Side-chain swaps in a minibinder against the ribonuclease P protein component

The surface that the binder covered ran across the target's β-sheet, an adjoining helix and the loops around them, with aromatic and aliphatic side chains lying among arginines and lysines. The target was the protein component of ribonuclease P from an unclassified Porticoccaceae bacterium, and the binder was a 92-residue minibinder. All structures and outcomes here were computed rather than measured, and real binding may differ.

Target sequence: MPGAAFGKNRRLLKSSDYTEVFDNNSVRVAHPNLLILSQPNGTETSRLGLVIGKKNVPTAVARNKIKRVVRETFRLTELPVAVDLVFLARKDLGKLSSAELAALIRQSWGRLTARLNKEINRDA

Starting binder sequence: QLLEELILRVPLPEKDGSIETYTVIWRISRSTERPGEYLVRSTAEAPDGRTDRRRFFFESLEEINSNAYSLAFIQAGLAFGAPGVDFDGDDQ

Co-folded model of the target and the binder:
């Protein structure tokens, strides 16, 4: 899986990066346990920011597991356009097993892809 | 023209362990900019009276109801630096 490395250029690094996505997201994926906001970024590289609050995911072990799974699956997902993404962990996401978590997140990337394709076609 | 107003109360823990409530009001109308879609004007208010205003577009009322609390949560965190909202990457 060449090109799957997760360096700083694949991350939202500043509060202003998150604000830009929040203000301008055109495509969203919602689930009771997660939310994904996205905005085309006009580049060739998608970037990921994470919001995993202690209220929604109380333990550090669970928060780190979620970060790892989201980052790993994001690196392996090919999106139809480069986007800046905010992934929000919602209530009870940390209670899922590793298998359930990975399945849900992969499914969510699939839903994101479908909705991005719909938005591209509407604008075209 | 206003179709509906949602009042969202977002309780967030402060550094001292107390809970502060941020009020976010969603005013929903049909969008003229994006025919067939809904425009939401979101006004968030911090306990100290500071406000923040945002706009969102949605394809259905169902989508609005599904996303309202999560977006209000993010808005409070970004606009006011609410301690219960933690953004990865600011630690770097």
């Amino acid at each position: 899986m060449p090109g799957a490395a997760f360096g700083k250029n694949r991350r939202l690094l500043k509060s202003s990066d998150y604000t830009e996505v929040f203000d301008n997201n055109s495509v969203r994926v919602a689930h009771p346990n997660l939310l994904i906001l996205s905005q085309p970024n006009g580049t060739e590289t998608s970037r990921l920011g994470l919001v995993i609050g202690k209220k929604n995911v109380p333990t550090a072990v669970a928060r780190n597991k979620i970060k790892r799974v989201v980052r790993e699956t994001f690196r392996l997902t090919e999106l139809p356009v480069a986007v800046d993404l905010v992934f929000l962990a919602r209530k009870d996401l940390g209670k899922l097993s590793s298998a359930e978590l990975a399945a849900l997140i992969r499914q969510s990337w699939g839903r994101l892809t479908a909705r991005l394709n719909k938005e591209i076609n509407r604008d075209a | 023209q206003l179709l509906e107003e949602l009042i969202l109360r977002v309780p967030l823990p402060e550094k001292d362990g107390s809970i502060e409530t941020y009020t976010v009001i969603w005013r929903i109308s049909r969008s003229t900019e994006r025919p067939g879609e809904y425009l939401v004007r979101s006004t968030a208010e911090a306990p100290d009276g500071r406000t923040d205003r945002r706009r969102f577009f949605f394809e259905s009322l169902e989508e609005i109801n599904s996303n309202a609390y999560s977006l209000a949560f993010i808005q409070a965190g970004l606009a006011f630096g609410a301690p219960g909202v933690d953004f990865d990457g600011d630690d770097q």

Three parts of the starting binder met the target. Its fourth strand, from Arg54 to Phe58, ran past target Phe22, Asp23 and Arg28. Its helix lay across target Tyr18, Phe22, Leu37 and Leu88, and its C-terminal loop reached target Ser15, Tyr18, Leu50, Val51 and Arg71. This design served as the first running best.

With p.Ser66Tyr and p.Leu71Lys, both in the binder's helix, predicted binding went down sharply. Ser66 had only grazed target Arg90, whereas Leu71 had rested against target Phe22 and Leu37. The variant could not be placed reliably on the target. Burying a charge between those hydrophobic residues was a likely cost, although the two swaps were not tested apart.

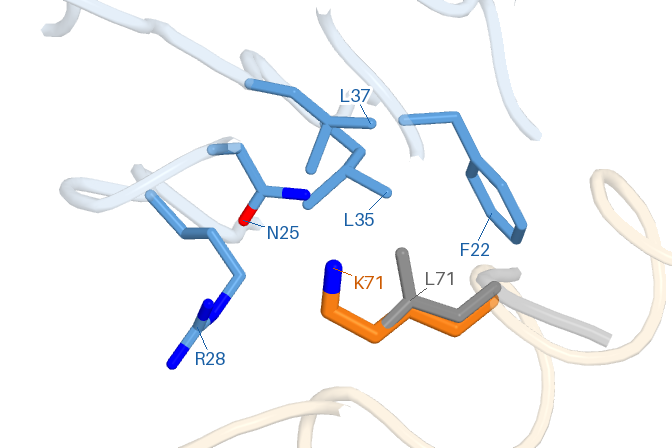
The p.Leu71Lys swap, overlaid on the earlier pose, with the old side chain in gray, the new one in orange and target residues including Phe22, Leu35 and Leu37 in blue. Dashes in these pictures mark polar contacts in a single prediction; the text goes by what most predictions agree on, which may be fewer bonds.

Given p.Arg54Lys and p.Phe56Tyr in the fourth strand, the variant was expected to fall far short of the running best. Both original residues had touched target Phe22, and Arg54 had also formed a salt bridge with target Asp23. No dependable complex emerged, so the contacts could not explain why two conservative swaps cost so much.

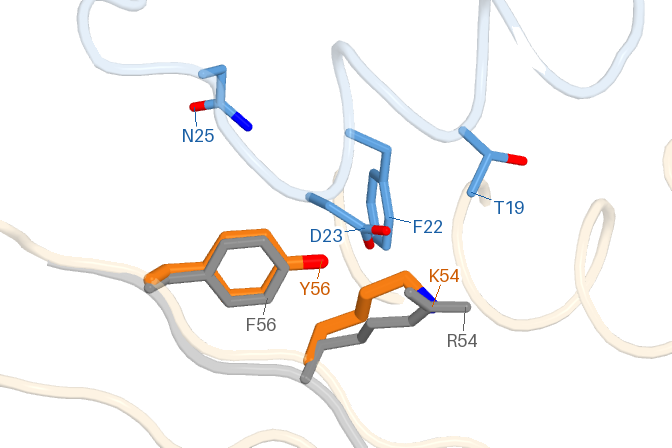
The p.Arg54Lys and p.Phe56Tyr swaps, overlaid on the earlier pose, near target Thr19, Phe22, Asp23 and Asn25.

Placed in the running best, p.Ser70Asn and p.Asp90Ala seemed unfavorable to predicted binding. In the helix, Ser70 had hydrogen-bonded to target Arg90, while Asn70 merely leaned on target Leu88 and Arg90. In the loop, Asp90 had hydrogen-bonded to the backbone of target Ser15, while Ala90 sat against target Lys14 and Tyr18. The new packing apparently did not repay the loss of one or both bonds.

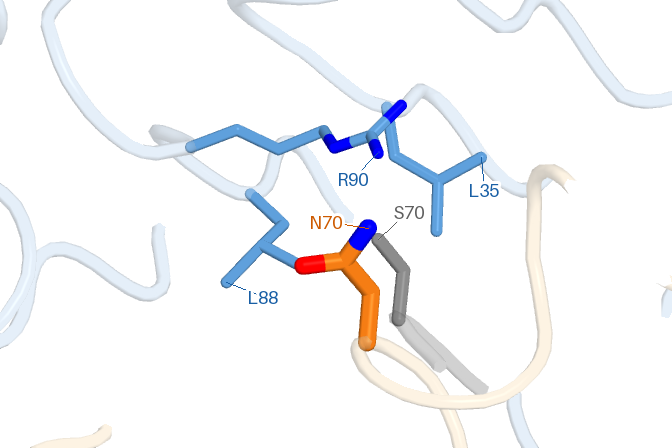
The p.Ser70Asn swap beside target Leu35, Leu88 and Arg90.

With p.Ser70Arg and p.Phe87Tyr in place, the target was predicted to be engaged far worse than by the running best. Ser70 had bonded to target Arg90, and Phe87, in the C-terminal loop, had nestled against target Tyr18 and Val51. The variant's position was uncertain. Repulsion between the arginines or a hydroxyl forced into a hydrophobic site could each have contributed.

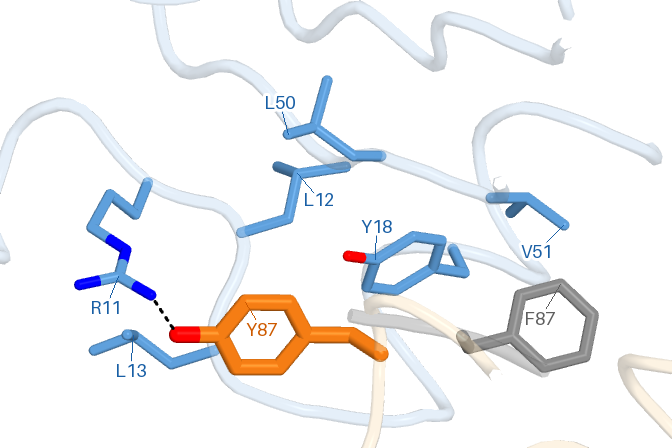
The p.Phe87Tyr swap among target residues including Leu12, Tyr18, Leu50 and Val51.

Computed binding went down with p.Ser66Glu and p.Phe87Leu. These replaced a helix residue at the fringe of target Arg90 and the ring against target Tyr18 and Val51, and gave no trustworthy pose. Glutamate might suit a neighboring arginine, which made the smaller leucine a reasonable but unproven suspect.

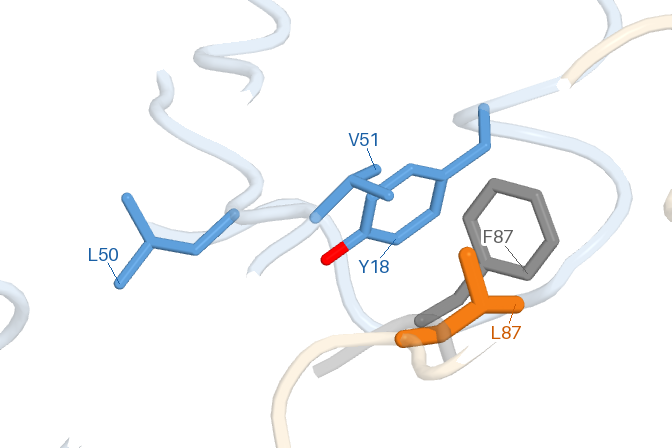
The p.Phe87Leu swap with target Tyr18, Leu50 and Val51.

Given p.Leu71Tyr and p.Gln75Arg, the variant was expected to bind far less well than the running best. Leu71 and Gln75, a helical turn apart, had both pressed on target Phe22, with Leu71 also reaching target Leu37. The new side chains could not be located with confidence. A buried hydroxyl, a bulky positive charge or both may have disturbed this patch.

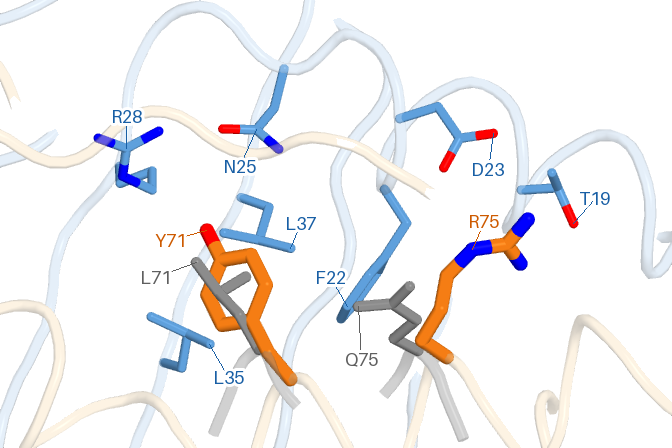
The p.Leu71Tyr and p.Gln75Arg swaps with target residues including Phe22, Asp23, Arg28 and Leu37.

On its own, p.Phe73Val seemed inconsequential for predicted binding and was not kept. Phe73, in the helix, had lain against target Leu88, and the shorter valine made no lasting contact. That interaction appeared dispensable, perhaps because binder Ile74 also covered target Leu88.

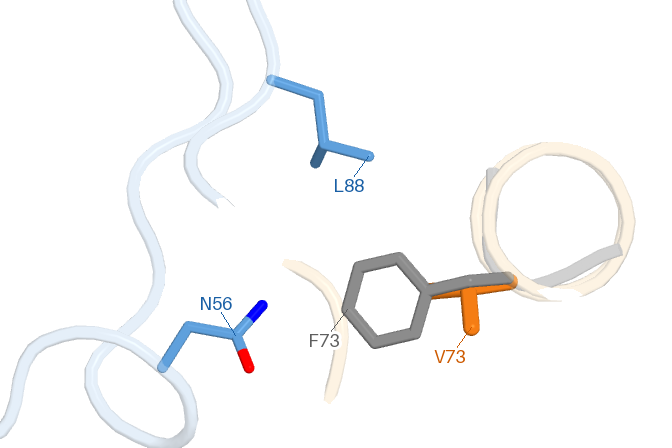
The p.Phe73Val swap near target Asn56 and Leu88.

With p.Leu71Asn in place, modelled engagement of the target was far poorer than for the running best. Leucine's fit against target Phe22 and Leu37 gave way to an unresolved complex. Because this swap came alone, it tied the loss to position 71, where a short polar amide probably could not cover the hydrophobic surface.

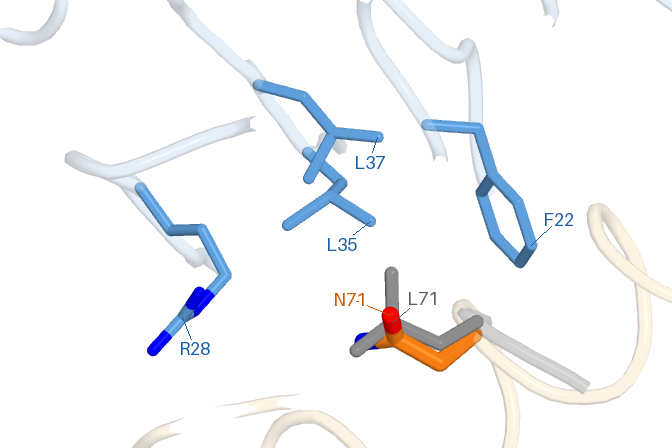
The p.Leu71Asn swap, overlaid on the earlier pose, with target Phe22, Arg28, Leu35 and Leu37.

Predicted binding dropped steeply with p.Phe87His. Phenylalanine had rested on target Tyr18 and Val51, and with histidine the binder found no convincing placement. A ring alone was evidently not enough, and the site seemed to call for phenylalanine's size and hydrophobicity. That reading also fitted the paired variants carrying tyrosine or leucine here.

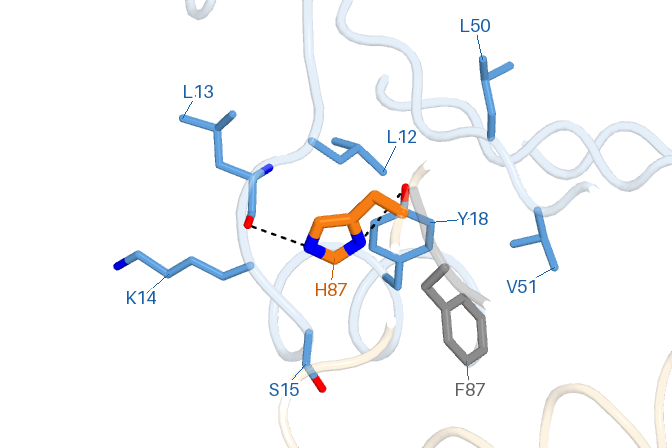
The p.Phe87His swap among target residues including Leu13, Tyr18, Leu50 and Val51.

Given p.Phe56His, the variant was expected to surpass the running best by a wide margin, and the swap was carried forward. His56 lay against target Phe22 from the fourth strand, as phenylalanine had, while elsewhere binder Asp86 gained a contact with target Gly53. A smaller, more polar ring may have suited this edge of the hydrophobic patch, but the contacts did not account for the size of the gain.

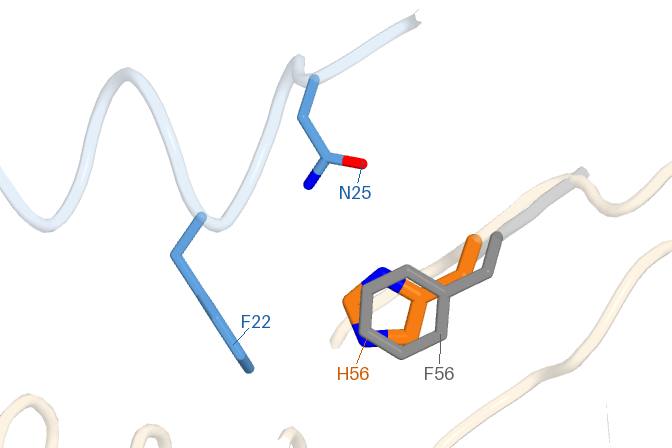
The p.Phe56His swap beside target Phe22 and Asn25.

Added to the new running best, p.Arg34Glu and p.Phe58Gln seemed strongly unfavorable to computed binding. Arg34, in a binder loop, had been close to the like charge of target Arg122, and Phe58, in the fourth strand, had lain along target Arg28. No reliable arrangement was found. Reversing the charge should have eased repulsion, so loss of the ring was the likelier cause, though neither swap was isolated.

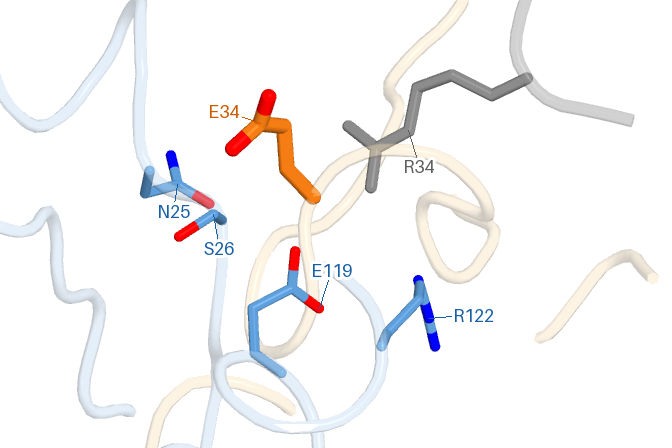
The p.Arg34Glu swap, overlaid on the earlier pose, with target Asn25, Ser26, Glu119 and Arg122.

With p.Asn67Gln and p.Gly89Phe in place, the target was predicted to be engaged better than by the running best, and both swaps joined His56. In the helix, Asn67 had only brushed target Arg28, Ala30 and Leu35, whereas the longer glutamine settled onto Ala30 and Leu35. In the loop, Gly89 had made no stable contact, whereas Phe89 covered target Lys14, Ser15 and Tyr18. Both added packing, so the credit could not be divided.

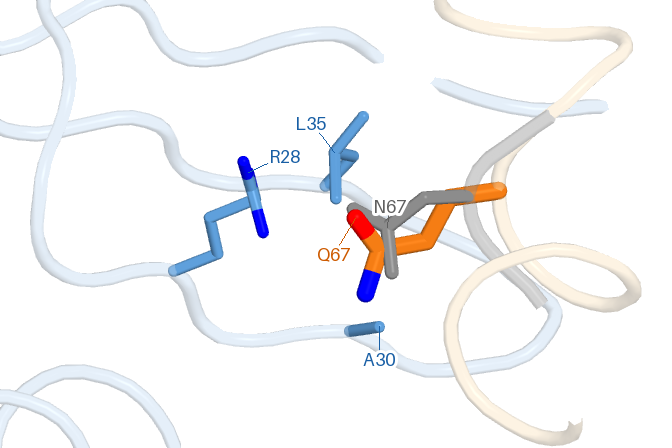
The p.Asn67Gln swap with target Arg28, Ala30 and Leu35.

Modelled binding stayed about level with p.Phe57His, which was not retained. Either residue hydrogen-bonded to target Arg28 through the binder's backbone, which probably explained the tolerance at this strand position. Binder His56 also gained a hydrogen bond to the backbone of target Phe22, without evident benefit.

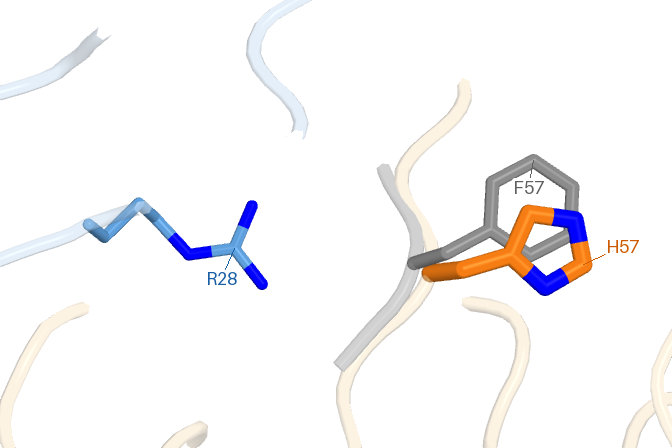
The p.Phe57His swap next to target Arg28.

Given p.Tyr69Gln, the variant was expected to roughly equal the running best, which remained unchanged. Tyr69, in the helix, had scarcely reached target Lys55, and glutamine had no consistent partner on the target. There was apparently little to lose.

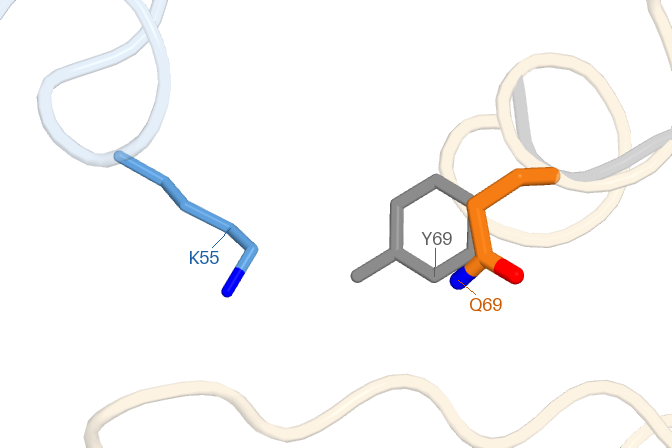
The p.Tyr69Gln swap near target Lys55.

Placed in the running best, p.Leu71Phe seemed favorable to predicted binding and was carried forward. Leu71 had by then been touching target Phe22, Leu35 and Leu37, and phenylalanine kept those partners while adding target Arg28. A larger nonpolar side chain probably filled the patch more fully, consistent with the poor showing of lysine and asparagine. The earlier tyrosine variant may have suffered from its hydroxyl or from the accompanying p.Gln75Arg.

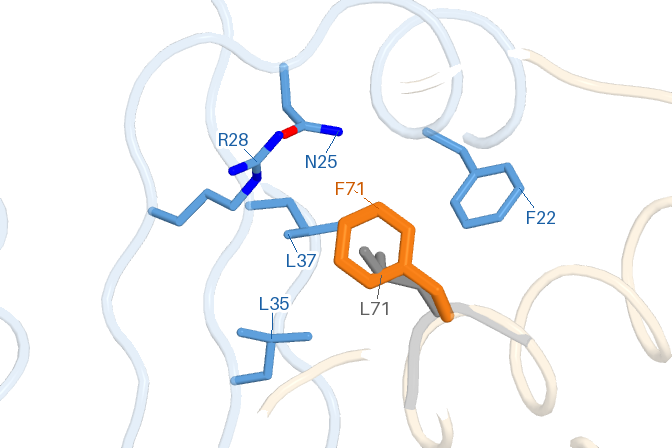
The p.Leu71Phe swap among target Phe22, Asn25, Arg28, Leu35 and Leu37.

With p.Gln1Met in place, the target was predicted to be engaged about as well as by the running best, and the swap was left out. Neither N-terminal residue held a contact with the target. Elsewhere, binder His56 gained a hydrogen bond to the backbone of target Phe22 and binder Asp90 a salt bridge with target Lys8, possibly through small shifts in pose.

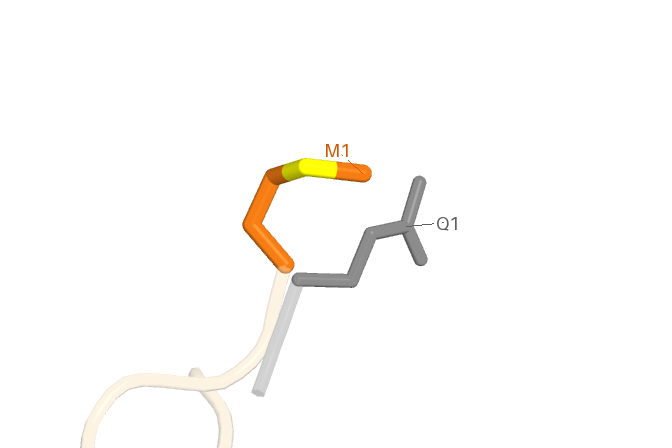
The p.Gln1Met swap, with no target residue close enough to be drawn.

The best design overall carried p.Phe56His, p.Asn67Gln, p.Leu71Phe and p.Gly89Phe. It was predicted to bind far better than the start, and its interface was modelled with confidence.

Final binder sequence: QLLEELILRVPLPEKDGSIETYTVIWRISRSTERPGEYLVRSTAEAPDGRTDRRRHFFESLEEINSQAYSFAFIQAGLAFGAPGVDFDFDDQ

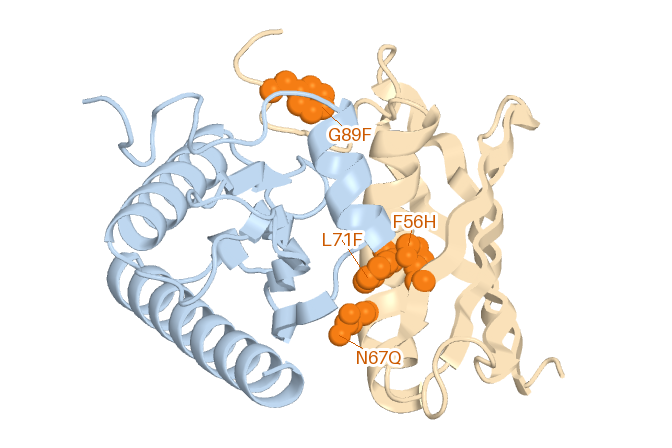
The whole final complex, with the target in pale blue, the binder in pale orange and the side chains that differ from the start as orange spheres.

For this target, the predictions favored two nonpolar anchors, each best served by phenylalanine among the residues tried: binder position 71 against target Phe22, Leu35 and Leu37, and position 87 against target Tyr18 and Val51. They strongly preferred histidine to phenylalanine at position 56, beside target Phe22, and favored the added reach of Gln67 and Phe89 as a pair.

Around those anchors, the favored design met the target's charges with salt bridges, from binder Arg54 to target Asp23, Glu63 to target Arg28, Asp88 to target Arg11 and Arg71, and Asp90 to target Arg11. Binder Asp86 and Asp88 also paired backbone to backbone with target Ile52 and Leu50. Glu63, Asp86 and Asp88 were never varied, and the case for keeping Arg54, Phe58, Ser66, Ser70, Gln75 and Asp90 rested on double swaps. Binder positions 1, 57, 69 and 73 tolerated the swaps tried. What the predictions most clearly disfavored was a polar side chain at binder position 71 or 87.